Variants of a minibinder against a bacterial GIY-YIG domain-containing protein

The starting design is a 92-residue minibinder that meets its target, a bacterial GIY-YIG domain-containing protein, with its third strand, its first two helices and a loop. All structures and binding effects described here are computed, not measured, and may be mistaken.

Target sequence: MVFFVYILQSLKDRSFYVGVSHNPEERLEKHNRPHKGYTGRKQPWVLVYTETFPTKTEALKRENFIKAQKSRVFIENLIKGSSAG

Starting design: SNPDAPVRWILADGVYTMIMRVDGFEFEQDVPAGDVEDMLRDVVRRFPGKTPEQLAQEFIAEIASDYPDDGVDFSDVDAEALIEAIREILAQ

This is the structural model for those sequences.
């Protein structure tokens, strides 16, 4: 089973959300369902980045690295690199 | 505060951070303080008569909906930062 680091962008306020899942499209759907959590207040979300890992631990380490940058520009560069090269 | 809890909330530099431990690995979710406080005011409004500790548990239950299949144990949360924020809201 592979794991993905995924990044969503809110169409409401353009904020980013970083997570880990074995199925990013299913998880996107859950974030876009009505709910009271953080992502439920900033719907709709679109999937803008995925990165694959062979283990959950490796994906979680990558998620932490991305979040530790605390940098919108860093995330924007990841997205640009994945879609256009 | 309990640094051994599998879920912990901290407030620093205008940002709330939820730190989660799953399978021995810690990861985090930063949420701007304004967003957390708006959610907490909404919880306070919807659940009149509850204590700050009970209100924090309602908020935690709502946040848990962002992590449906991630293996995070939301039954044991160090919520002191949230409880303090709720006390501030109730004192207004």
């Amino acid at each position: 089973m592979v794991f993905f680091v995924y990044i969503l962008q809110s169409l409401k306020d353009r904020s980013f959300y970083v997570g880990v899942s074995h199925n990013p499209e299913e998880r996107l759907e859950k974030h876009n369902r009505p709910h009271k959590g953080y992502t439920g207040r900033k719907q709709p979300w679109v999937l803008v980045y995925t990165e694959t890992f062979p283990t959950k631990t490796e994906a979680l380490k990558r998620e932490n690295f991305i979040k530790a940058q605390k940098s919108r520009v860093f995330i924007e560069n990841l997205i640009k690199g994945s879609s256009a090269g | 505060s309990n640094p051994d809890a599998p879920v912990r909330w901290i407030l620093a530099d205008g940002v709330y951070t939820m730190i989660m431990r799953v399978d021995g690995f810690e990861f985090e979710q930063d949420v701007p303080a304004g967003d957390v406080e708006d959610m907490l005011r909404d919880v306070v409004r919807r659940f009149p008569g509850k204590t700050p500790e009970q209100l924090a548990q309602e908020f935690i239950a709502e946040i848990a909906s962002d992590y449906p299949d991630d293996g995070v144990d939301f039954s044991d949360v160090d919520a002191e930062a949230l409880i303090e924020a709720i006390r501030e809201i109730l004192a207004q």

The target site is rich in lysine and arginine. On the binder's strand, Phe25 and Phe27 lie against the target helix carrying Leu60, while Glu28 and Asp30 pair with target Lys70. Binder Val31, Asp35 and Met39 gather around target Tyr38. From the second helix, binder Glu62, Ser65 and Asp66 meet the target segment from His35 to Thr39. In the following loop, binder Asp69 and Asp70 form salt bridges with target Lys30 and Arg27, respectively. Each variant is made from, and compared with, the best design so far, called the parent sequence.

With V31M, predicted affinity rises. Binder position 31, on the third strand, rests against target Tyr38 as either valine or methionine, and binder Asp35 now gains a hydrogen bond to that tyrosine. The longer, flexible methionine may fit the ring in a way that also favors this bond. Met31 enters the parent sequence.

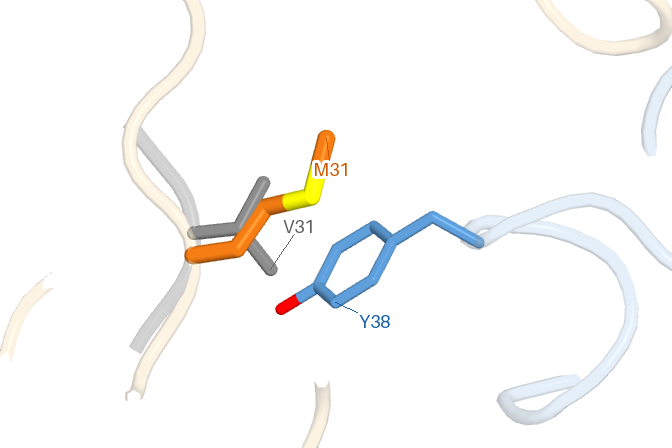
V31M beside target Tyr38, with the old side chain in gray, the new one in orange and the target in blue. In every panel, a dashed line is a polar contact in that particular model; the text counts only contacts that most of the models share.

M31I leaves predicted affinity about level. Isoleucine keeps the contact with target Tyr38, so a branched hydrophobic side chain of similar size seems to serve as well as methionine. The parent sequence keeps Met31.

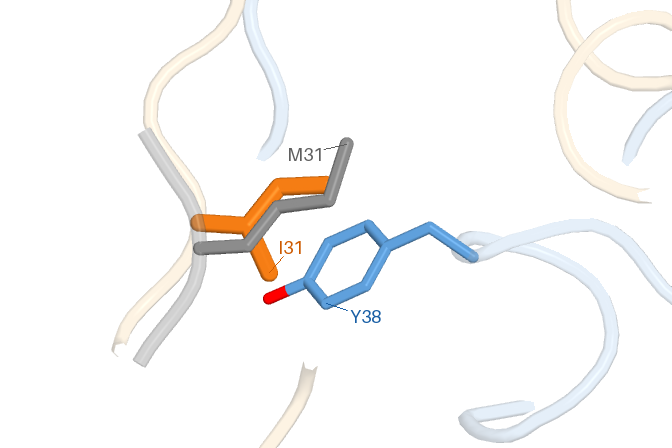
M31I, shown with target Tyr38.

D66Q is far inferior by the score. In the binder's second helix, Asp66 nestles against target Gly37, Tyr38 and Thr39, hydrogen bonding to the backbone of the latter two and to the threonine side chain. With glutamine, the binder can no longer be placed reliably on the target. A short carboxylate is well suited to backbone amides at the start of a helix, and the longer, neutral side chain probably cannot reproduce that fit. Asp66 stays.

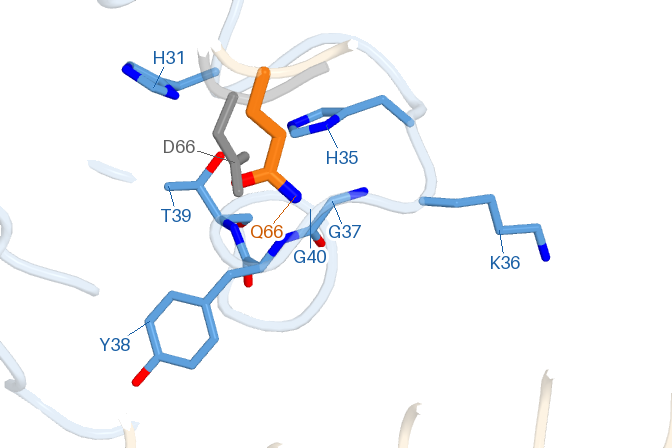
D66Q laid onto the parent's pose, with target His31 and the segment from His35 to Gly40.

Predicted affinity falls with F27Y. Either ring at this strand position touches target Leu60, but the neighbors suffer: binder Phe25 loses contact with target Lys61 and Asn64, and the backbone of binder Glu26 loses a hydrogen bond to target Asn64. Accommodating the added hydroxyl may shift this part of the strand. The change is dropped.

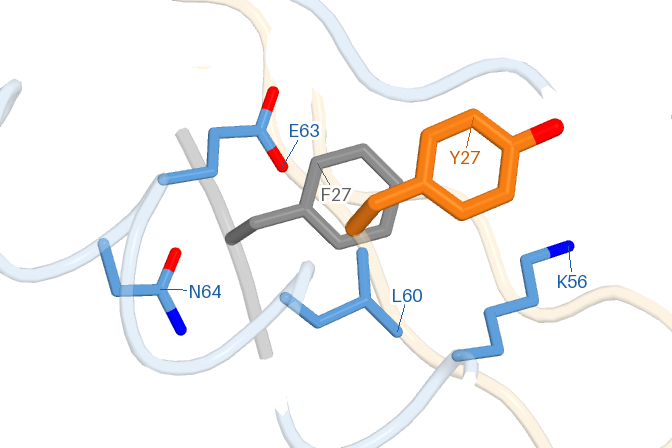
F27Y among target Lys56, Leu60, Glu63 and Asn64.

The modelled interface improves with S65Q. Ser65, in the binder's second helix, hydrogen bonds to target His35 and the backbone of target Gly37. Glutamine still lies against the histidine but bonds instead to the backbone of target Lys36. Its greater reach may give a more comfortable fit along this target loop. Gln65 is carried forward alongside Met31.

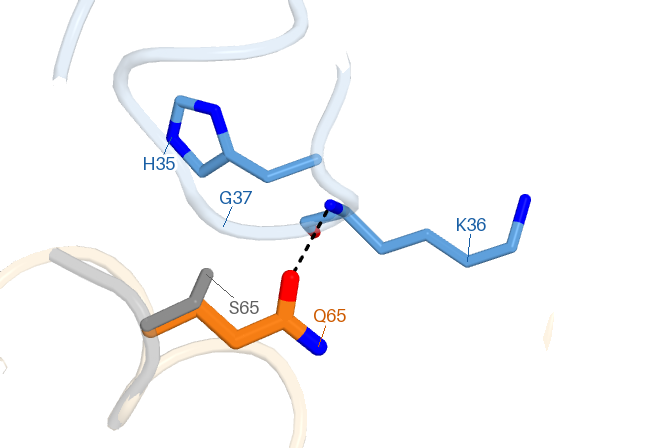
S65Q next to target His35, Lys36 and Gly37.

With D70Q, predicted affinity falls steeply. Asp70 in the binder's loop forms a salt bridge with target Arg27, whereas the glutamine variant has no dependable modelled placement. Glutamine can hydrogen bond but carries no charge, which suggests that the charge pairing helps hold the loop to the target. Asp70 is retained.

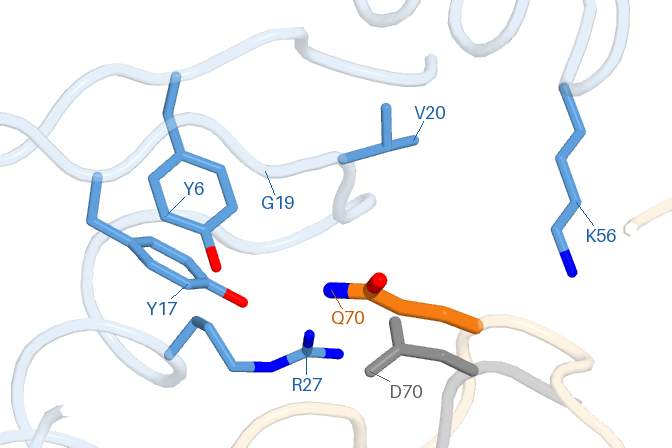
D70Q with nearby target residues, including Tyr17, Val20, Arg27 and Lys56.

F25Y is about equal to the parent sequence by the score. In the parent's model, Phe25 on the binder's strand touches target Thr57 and Lys61. Tyrosine lies against target Leu60, Lys61 and Asn64, adding hydrogen bonds to the Lys61 backbone and to Asn64. These may only repay the cost of taking the hydroxyl out of water. Phe25 remains.

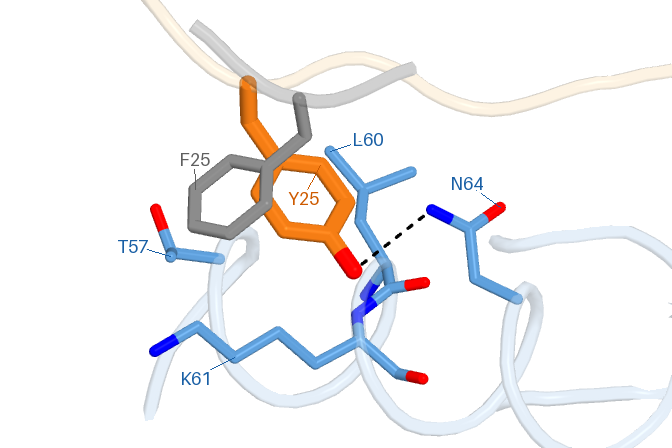
F25Y against target Thr57, Leu60, Lys61 and Asn64.

The modelled interface deteriorates sharply with D69G. The salt bridge from this binder loop position to target Lys30 disappears, and glycine makes no lasting contact in its place. Binder Gln29 also loses contact with target Tyr17, and a new hydrogen bond from the backbone of binder Pro68 to target Arg27 does not compensate. The missing charge is a likely cause, perhaps together with a looser loop. Asp69 is kept.

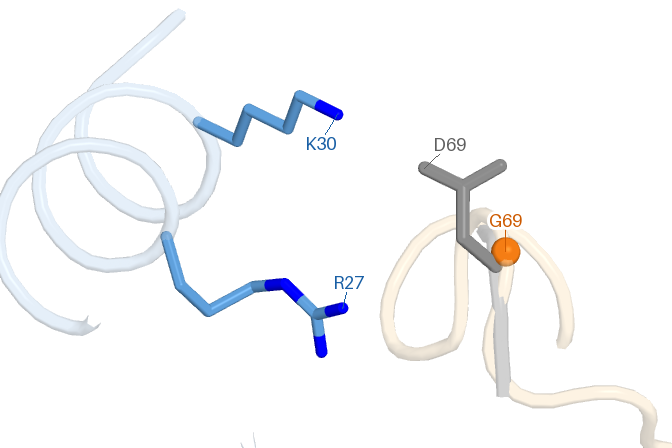
D69G, shown with target Arg27 and Lys30.

F27R is far superior by the score. Arginine on the binder's strand preserves the contact that phenylalanine makes with target Leu60 and adds a salt bridge to target Glu63. Farther off, binder Pro68 gains a backbone hydrogen bond to the target's own Arg27 and a contact with target Lys30. Arginine seems to suit this mixed surface, with its hydrocarbon stem covering the leucine and its charged tip reaching the glutamate, a pairing that neither phenylalanine nor tyrosine can offer. The parent sequence now carries V31M/S65Q/F27R.

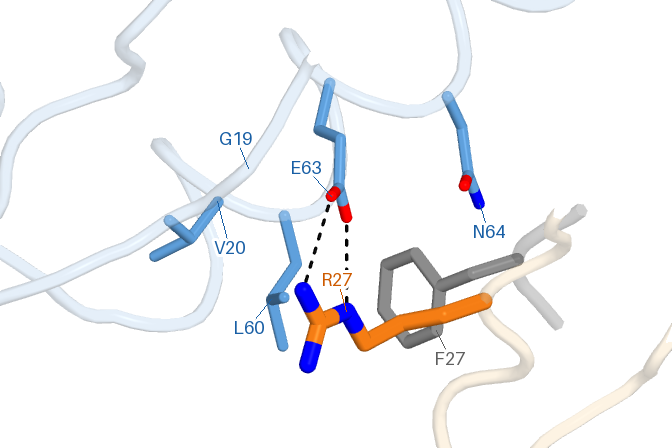
F27R with target Gly19, Val20, Leu60, Glu63 and Asn64.

D66R brings a large fall in predicted affinity. In the current parent, binder Asp66 hydrogen bonds to target His35 as well as to Thr39 and the backbone of Tyr38 and Thr39. The arginine variant yields no trustworthy arrangement of the complex. A long, positive hydrogen bond donor is probably a poor match for a snug site that offers donors of its own. The change is discarded.

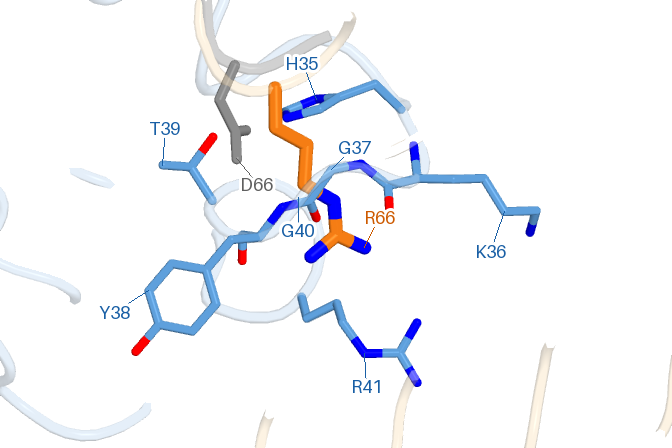
D66R superimposed on the parent's pose, beside target residues His35 through Arg41.

D70K also proves far inferior by the score. Lysine replaces the binder aspartate that pairs with target Arg27, and the binder's position becomes uncertain. Repulsion between like charges may contribute, but neutral glutamine fares very poorly too, so loss of the carboxylate is the simpler explanation. Asp70 stays in the parent sequence.

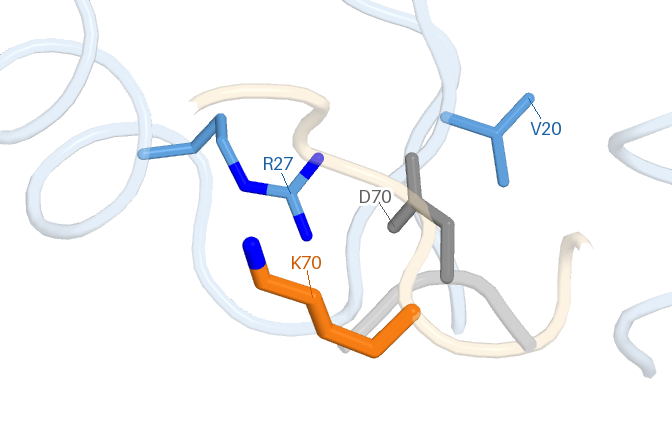
D70K laid onto the parent's pose, near target Val20 and Arg27.

For D66L, predicted affinity again falls a long way. Leucine is branched much like aspartate, but its side chain cannot hydrogen bond to target His35, Thr39 or the nearby backbone, and no reliable binding mode emerges. With amide, basic and hydrophobic replacements all faring badly, the site appears to depend on the short, charged acceptor of binder Asp66, which is kept.

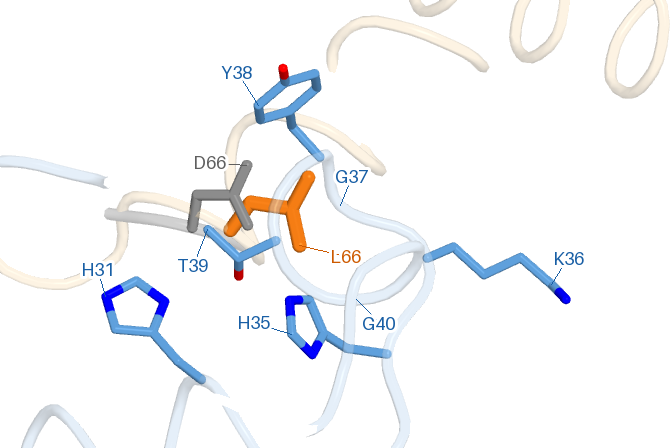
D66L overlaid on the parent's pose, with target His31 and residues His35 through Gly40.

Y67F leaves the modelled interface about as good as before. This binder loop residue only grazes target Tyr17, with or without its hydroxyl, so that group seems to contribute little to the interface. The parent sequence keeps Tyr67.

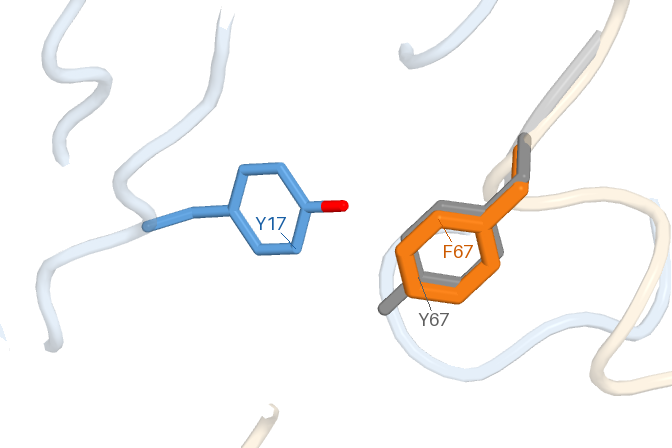
Y67F near target Tyr17.

With M31F, predicted affinity holds roughly steady. Phenylalanine takes over the methionine's contact with target Tyr38. Binder Gln29 gains a hydrogen bond to target Lys67, but binder Arg27 now sits close to that lysine's like charge, and the effects may offset each other. Met31 is retained.

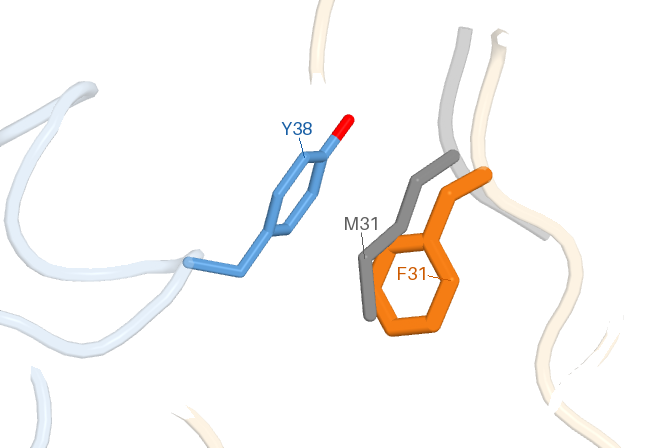
M31F beside target Tyr38.

Q29W makes the modelled interface deteriorate greatly. Gln29, on the binder's strand, only brushes target Tyr17, Val18 and Lys67. Tryptophan settles against Tyr17, and binder Met39 gains contact with target Gly37, but binder Pro68 loses both its packing and its backbone hydrogen bond with target Arg27. The bulky ring may win its local contact at the expense of the loop's seating. Gln29 stays.

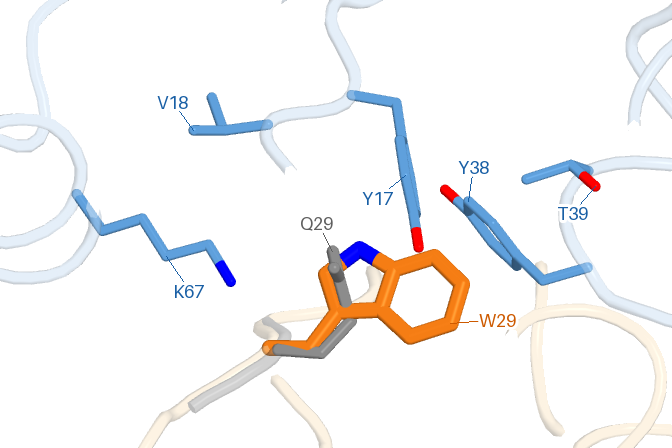
Q29W among target Tyr17, Val18, Tyr38, Thr39 and Lys67.

F25E makes little difference to predicted affinity. Binder Phe25 lies against target Leu60, Lys61 and Asn64 in this parent, and glutamate lies against Thr57, Leu60 and Lys61, with no salt bridge appearing despite the nearby lysine. An aromatic ring therefore seems unnecessary here. The parent sequence is unchanged.

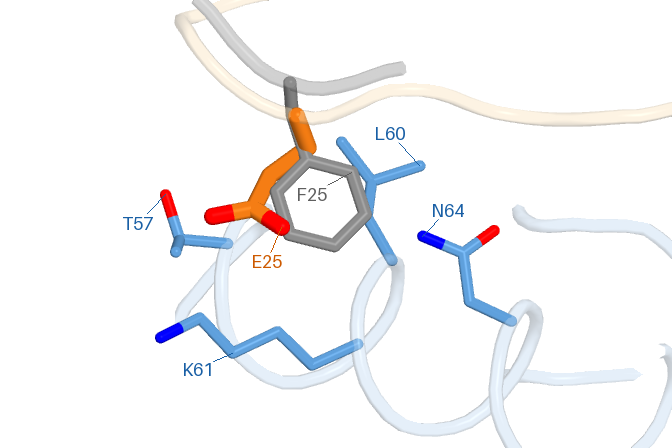
F25E with target Thr57, Leu60, Lys61 and Asn64.

The best design of the series is F27R/V31M/S65Q. It is far superior to the starting design by the score, and its interface is predicted with confidence.

Final design: SNPDAPVRWILADGVYTMIMRVDGFEREQDMPAGDVEDMLRDVVRRFPGKTPEQLAQEFIAEIAQDYPDDGVDFSDVDAEALIEAIREILAQ

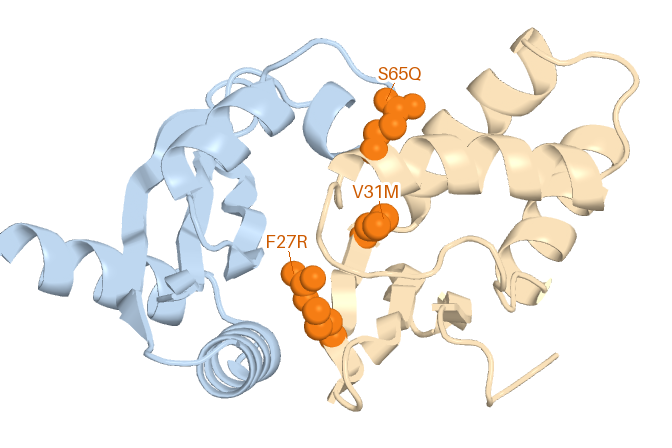
The whole final complex, with the target in pale blue, the binder in pale orange and the side chains changed by F27R/V31M/S65Q as orange spheres.

Against this target, the predictions favor a binder anchored by aspartates: Asp66 at the start of the target helix bearing Tyr38 and Thr39, Asp69 facing target Lys30, and Asp70 facing target Arg27. Although the site is mostly basic, charge is best matched locally, and binder position 27 favors an arginine that spans target Leu60 and Glu63. Binder position 31 prefers a hydrophobic side chain larger than valine against target Tyr38, with methionine, isoleucine and phenylalanine about equal. At binder position 65, glutamine is favored over serine along target His35 and Lys36.

Binder position 25 tolerates phenylalanine, tyrosine or glutamate, and position 67 accepts tyrosine or phenylalanine. The predictions argue against replacing the anchoring aspartates, and against tyrosine at binder position 27 or tryptophan at 29, which keep or gain a local contact while others are lost elsewhere in the interface.